The target is an Actinomycetes MoaD/ThiS family protein, or possibly one domain of it.

Target sequence: MDTTSVRVRYWAGAEAAAGVQTEDLDVSGANPVTVGHVRRAALAAHPTMGDVLARCSALADGRRLDDDAVVAEGVTVELLPPFAGG

Starting minibinder: SKRAEAARVIREIIALLKKAKALGVDISKQEGLVEHQFGLSAEVFKERGFKTVEDFTNSLSPQELKNYLVFAKQLKEALEERLESFLQ

Modelled complex:
């Protein structure tokens, strides 16, 4: 059974907190894969990111996605923390 | 100063966006990041983004300005990589 992964890119403070700019996160077991699964996988890979990840917006293909949105195969999820304090 | 550096980076981003459009490069992902983070359409940003972003950054605390500059540099790098990949 093949492993399912999603490419993520961390922006700004999220990159500093994750320690990497991009990575593939294991989301095997999710069907369909949602932004929420990706956010949880990122937290599992980077436990110290907690609050930073919770505050990130998720974008894919130039569109903001809610946590229940499906992530299509081959799509990179962009994680962007808020710009101005909120 | 960080504000002067931000202004320089933003001008470079605008130039890269215009170059990509002229070449027909698909930059819809980068345009979405601009629209999300700056609250401006990509078209307005390319034409007036420097002035509007300068007004915005003048309202930011020193820490917020630092975070903004990090984002802007990453966006510039992403645009450069996209254009380099297209031209090869």
């Amino acid at each position: 059974m093949d492993t399912t992964s999603v490419r993520v890119r961390y922006w700004a403070g999220a990159e500093a907190a994750a320690g990497v700019q991009t990575e593939d996160l294991d989301v095997s077991g999710a069907n369909p894969v949602t932004v929420g699964h990706v956010r949880r996988a990122a937290l599992a890979a980077h436990p110290t990111m907690g609050d930073v990840l919770a505050r990130c917006s998720a974008l894919a293909d130039g569109r903001r996605l809610d946590d229940d949105a499906v992530v299509a195969e081959g799509v990179t999820v962009e994680l962007l923390p808020p710009f101005a304090g909120g | 100063s960080k504000r002067a550096e931000a202004a320089r980076v933003i001008r470079e981003i605008i130039a890269l966006l215009k170059k990509a459009k002229a070449l027909g490069v698909d930059i819809s992902k980068q345009e979405g990041l601009v629209e999300h983070q700056f609250g401006l359409s990509a078209e307005v940003f390319k034409e007036r983004g420097f002035k509007t972003v300068e007004d915005f950054t003048n309202s930011l605390s020193p820490q917020e300005l630092k975070n903004y500059l990090v984002f802007a540099k990453q966006l510039k790098e992403a645009l450069e990589e996209r254009l380099e990949s297209f031209l090869q």

All structures and binding outcomes here come from computation; none has been measured.

## Step 1

What happens when the binder has methionine in place of Leu33, alanine in place of Gln37 and tryptophan in place of Glu64?

Binding is predicted to weaken. Originally, Leu33 in helix 2 packs against the target's Trp11, Glu78 and Leu80, Gln37 against its Leu80, and Glu64 in helix 4 against its Ala84. The variant has no reliable pose, so its new contacts are unknown.

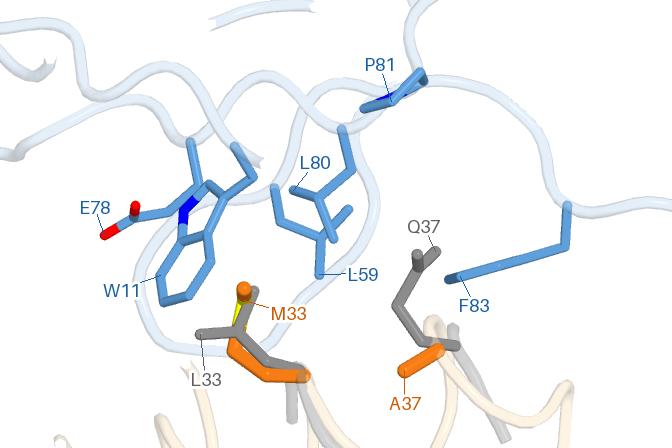
Met33 and Ala37 near the target's Trp11 and Leu80, with old side chains gray, new ones orange and target residues blue. Only one of the repeated predictions is pictured each time, with dashes for its possible hydrogen bonds; the text goes by what most predictions agree on, which may be fewer bonds.

## Step 2

How does the binder fare with serine in place of Gly32, tyrosine in place of Phe71 and histidine in place of Gln74?

It is predicted to bind more weakly, and its placement is uncertain. Phe71, in helix 4, meets the target's Trp11, Leu80 and Phe83, greasy surroundings that may not suit a hydroxyl. Histidine may also lose Gln74's hydrogen bonds to the target backbone at Tyr10 and Ala12.

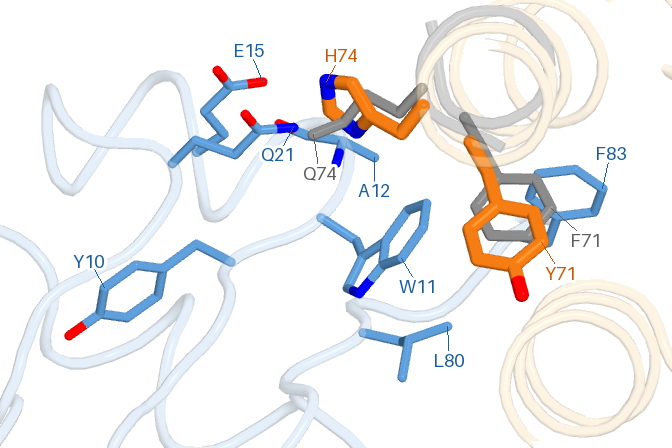
Tyr71 and His74, overlaid on the earlier pose, near the target's Trp11 and Ala12.

## Step 3

What about arginine in place of Leu33, asparagine in place of Gln74 and glycine in place of Ala78?

The complex is predicted to be greatly destabilized, with no dependable pose. Arginine could crowd the target's Trp11 and Leu80, the shorter asparagine may not reach the target backbone, and glycine tends to loosen helices.

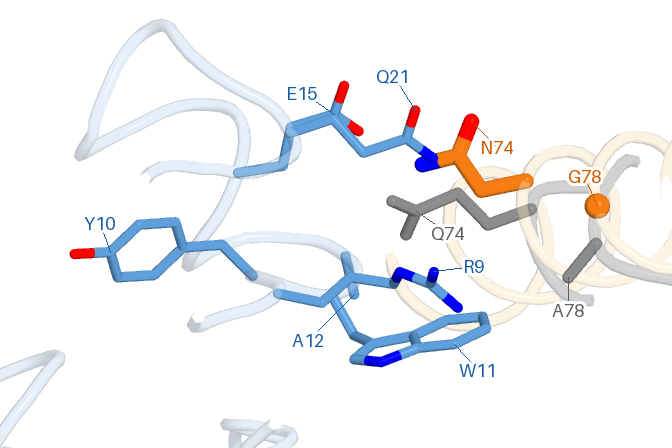
Asn74 and Gly78, overlaid on the earlier pose, near the target's Arg9 and Trp11.

## Step 4

What follows from histidine in place of Lys29, methionine in place of Tyr68 and glutamate in place of Leu75?

Weaker binding is predicted. Lys29 rests on the target's Asp61, Tyr68 on its Phe83, and Leu75 grazes its Trp11. Losing a positive charge beside aspartate might matter, but no trustworthy pose confirms it.

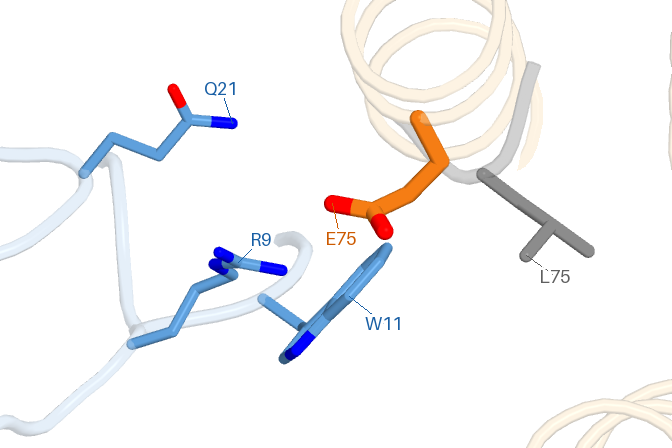
Glu75, overlaid on the earlier pose, near the target's Arg9 and Trp11.

## Step 5

What does tyrosine do in place of each of Ser28, Lys29 and Gln37?

This set is predicted to destabilize the complex, and the binder's position is unresolved. These helix 2 residues face the target's Gly62, Asp61 and Leu80 respectively, where so much added bulk may fit poorly.

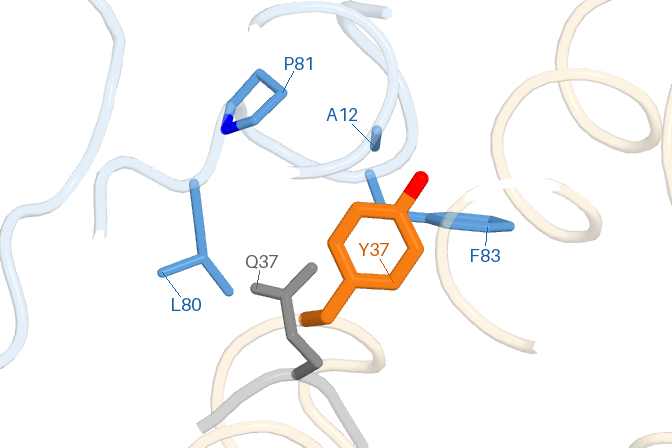
Tyr37 near the target's Leu80 and Phe83.

## Step 6

What comes of tyrosine in place of Leu60, alanine in place of Glu64 and methionine in place of Phe71?

The variant is predicted to bind more weakly and cannot be placed reliably. Leu60, in a loop, has no lasting target contact. Methionine may fill the space among the target's Trp11, Leu80 and Phe83 less well than a flat ring, though losing Glu64 could contribute.

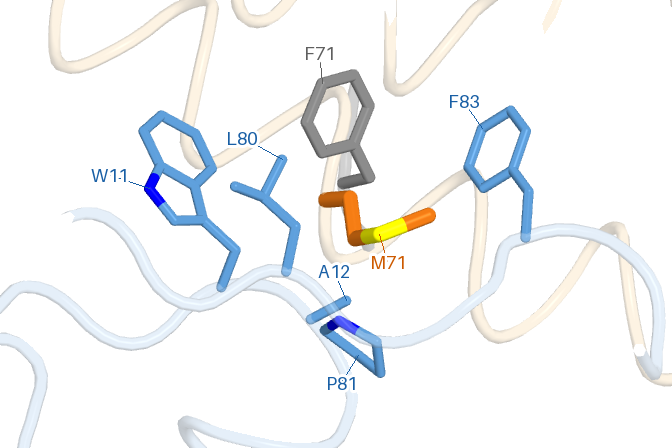
Met71, overlaid on the earlier pose, near the target's Trp11, Leu80 and Phe83.

## Step 7

And with aspartate in place of Leu33, aspartate in place of Asn67 and alanine in place of Val70?

Binding is predicted to weaken sharply. No clear pose emerges, but Asp33 would bring a like charge toward the target's Glu78, and Ala70 would offer less surface to its Ala12 than valine does.

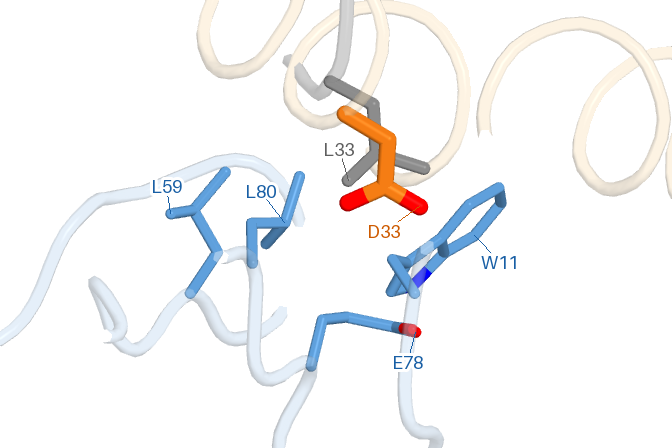
Asp33, overlaid on the earlier pose, near the target's Glu78 and Leu80.

## Step 8

What is the effect of serine in place of Lys29, glutamine in place of Gly32 and methionine in place of Leu75?

They are predicted to weaken binding, leaving the pose in doubt. Gly32 skims the target's Leu59 and Gly62, perhaps with little room for a side chain, and serine may not reach its Asp61 as lysine does.

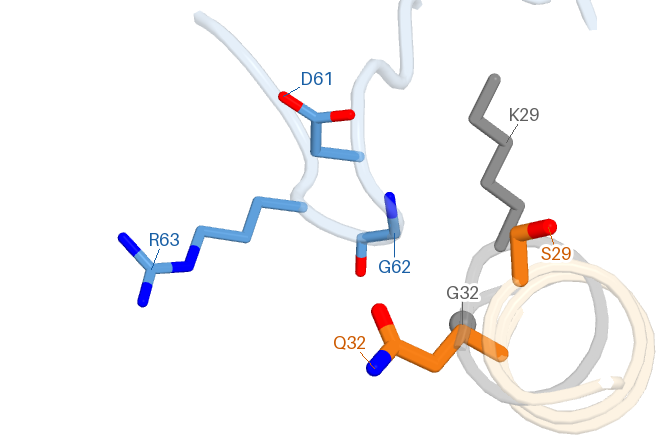
Gln32 and Ser29 near the target's Asp61 and Gly62.

## Step 9

How does the binder respond to histidine in place of Leu33, phenylalanine in place of Gln37 and alanine in place of Ser85?

It is predicted to bind more tightly and becomes the working design. His33 keeps leucine's packing, adds the target's Leu59 and hydrogen-bonds to its Glu78. A ring that can also donate a hydrogen bond plausibly suits this partly greasy, partly acidic patch. Phe37 gives up the target's Leu80, and neither it nor Ala85 makes steady contact.

The binder's Gly32 and His36 gain hydrogen bonds to the target backbone at Gly62 and Pro81, and Phe71 reaches the target's Ala12. His36 leaves the target's Ser57 and Leu59, and Phe38 leaves its Phe83.

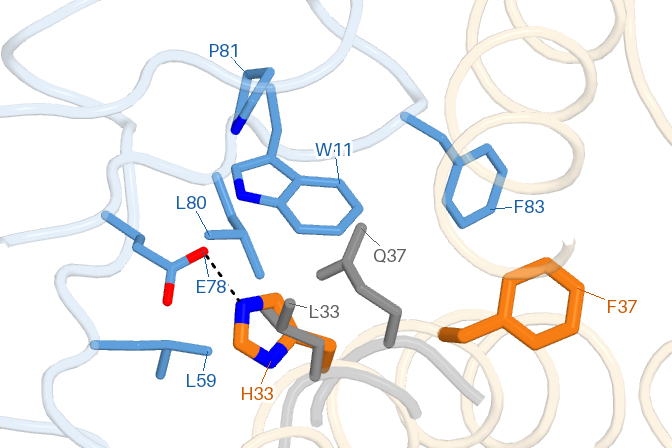
His33 and Phe37 with the target's Trp11, Leu59, Glu78 and Leu80.

## Step 10

What happens with glutamate in place of Gln63, lysine in place of Glu64 and tyrosine in place of Leu75?

Much weaker binding than the working design's is predicted, without a settled pose. In helix 4, Gln63 has no steady partner, Glu64 lies against the target's Ala84 and Leu75 brushes its Trp11. These modest contacts do not explain the drop.

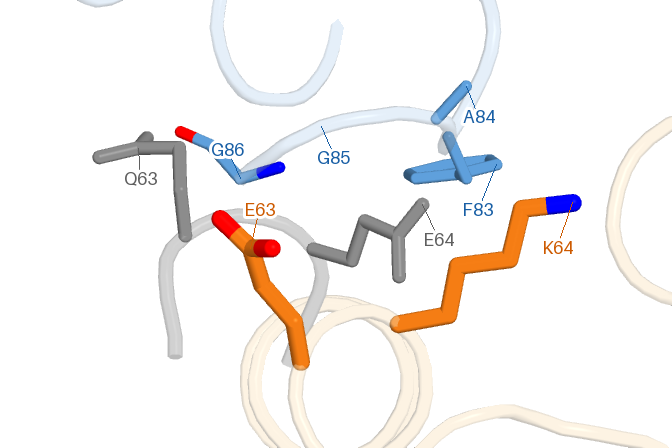
Lys64 and Glu63 near the target's Phe83 and Ala84.

## Step 11

What of arginine in place of Lys29, tyrosine in place of Leu60 and valine in place of Asn67?

Together they are predicted to destabilize the complex severely, and the pose is unclear. Lys29 now only grazes the target's Asp61 and Gly62. Asn67 lies near its Ala12, Phe83 and Gly86, and valine is poorly suited to helices, but the cause remains open.

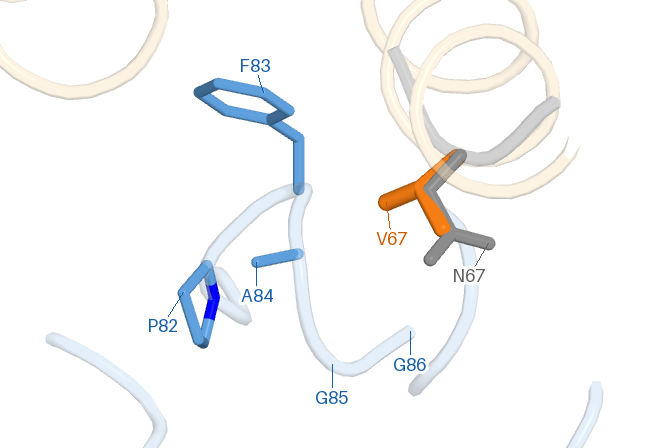
Val67, overlaid on the earlier pose, near the target's Phe83 and Gly86.

## Step 12

What results from leucine in place of Lys29, valine in place of Glu31 and proline in place of Ala78?

The variant is predicted to bind far more weakly, with no credible placement. The original residues touch the target only lightly, so distortion of helix 4 by proline is a plausible cause.

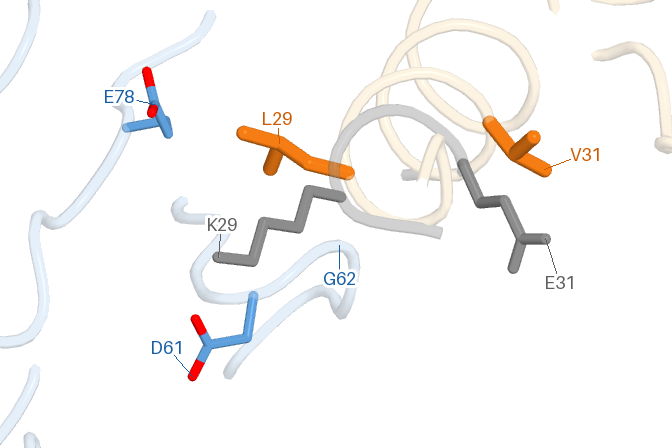
Leu29 and Val31 near the target's Asp61 and Gly62.

## Step 13

How about valine in place of Leu40, tyrosine in place of Glu64 and leucine in place of Tyr68?

A large loss of binding is predicted. Leu40 sits against the target's Pro82 and Phe83, Tyr68 against its Phe83 and Glu64 against its Ala84. Reshaping them together may spoil the fit around this loop, though the new pose is undetermined.

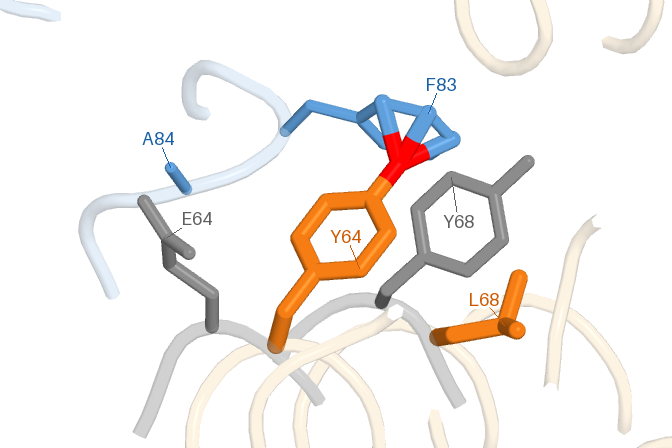
Tyr64 and Leu68 near the target's Phe83 and Ala84.

## Step 14

What do arginine in place of Glu31, methionine in place of His33 and histidine in place of Leu40 do?

They are predicted to weaken binding greatly, and no firm pose is found. Methionine cannot supply His33's hydrogen bond to the target's Glu78, while His40 would bring polarity toward its Pro82 and Phe83.

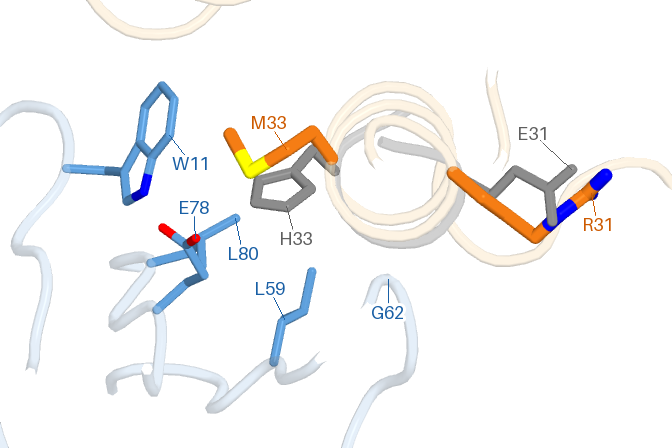
Met33 and Arg31 near the target's Gly62, Glu78 and Leu80.

## Step 15

What follows from leucine in place of His33, glutamine in place of Phe37 and glutamate in place of Ala78?

The complex is predicted to be strongly destabilized. Leu33 still packs, but loses the target's Leu59 and the hydrogen bond to its Glu78. The binder's Gly32 and His36 lose their hydrogen bonds to the target backbone, and its Lys29 approaches the target's like-charged Arg9.

Gln37 does pack on the target's Leu80 and Phe83, and salt bridges join the binder's Glu78 to the target's Arg9 and the binder's Lys29 to the target's Glu78. These gains apparently fail to compensate.

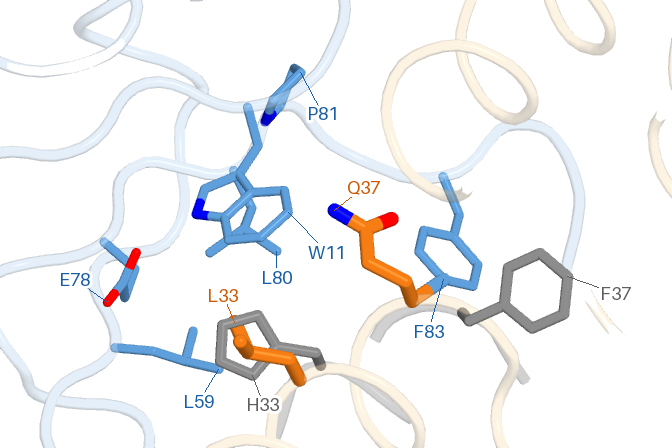
Leu33 and Gln37 with the target's Glu78, Leu80 and Phe83.

## Step 16

What happens with leucine in place of Ala6, tyrosine in place of Leu40 and arginine in place of Tyr68?

This variant is predicted to bind much more tightly and becomes the working design. Arg68 keeps tyrosine's packing on the target's Phe83, and arginine's flat, charged tip generally suits aromatic rings. The binder's Phe37 now meets that ring too. However, Tyr40 loses leucine's contacts, Glu64 leaves the target's Ala84, and Leu6 in helix 1 has no steady target contact, so the size of the gain is unexplained.

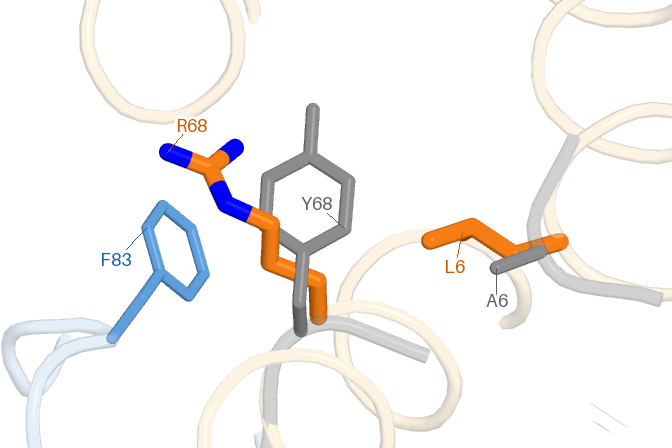
Arg68 and Leu6, shown with the target's Phe83.

## Step 17

What comes of glutamate in place of Ala4, tyrosine in place of His36 and tyrosine in place of Phe56?

Binding is predicted to weaken considerably, with the pose uncertain. Of these residues, only His36 steadily engages the target, packing on its Leu80 and Phe83 and hydrogen-bonding to its Pro81 backbone. Tyrosine may be too long to keep that arrangement.

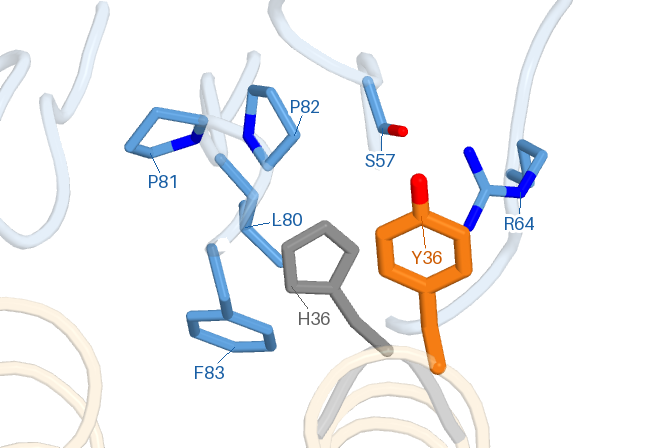
Tyr36, overlaid on the earlier pose, near the target's Leu80, Pro81 and Phe83.

## What the target wants

The best design overall comes from step 16 and is predicted to bind far more tightly than the start. It carries forward Leu6, His33, Phe37, Tyr40, Arg68 and Ala85.

Final sequence: SKRAELARVIREIIALLKKAKALGVDISKQEGHVEHFFGYSAEVFKERGFKTVEDFTNSLSPQELKNRLVFAKQLKEALEERLEAFLQ

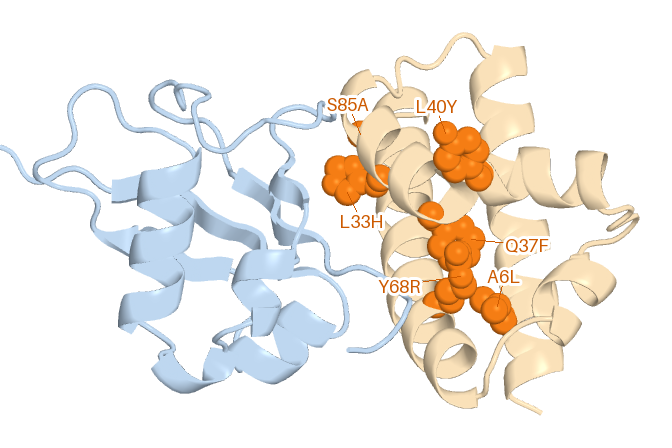
The final complex, with the target pale blue, the binder pale orange and side chains that differ from the start as orange spheres.

Replacements always come in groups, so individual preferences are inferences. On the binder's helix 2, the predictions favor glycine at 32, close against the target's Gly62, and histidines at 33 and 36, which combine packing with hydrogen bonds to its Glu78 and Pro81 backbone. Lys29 rests on the target's Asp61.

On helix 4, they favor phenylalanine at 71 against the target's Trp11, Ala12, Leu80 and Phe83, valine at 70 against its Ala12, and a long polar glutamine at 74, hydrogen-bonding to its Ala12 backbone and Glu15. The binder's Phe37, Glu64, Asn67 and Arg68 surround the target's Phe83, with Asn67 also hydrogen-bonding to that residue's backbone.

The predictions argue against charged residues at binder position 33, added bulk at 32 or 36, proline or glycine at 78, and trading close packing and backbone hydrogen bonds for salt bridges.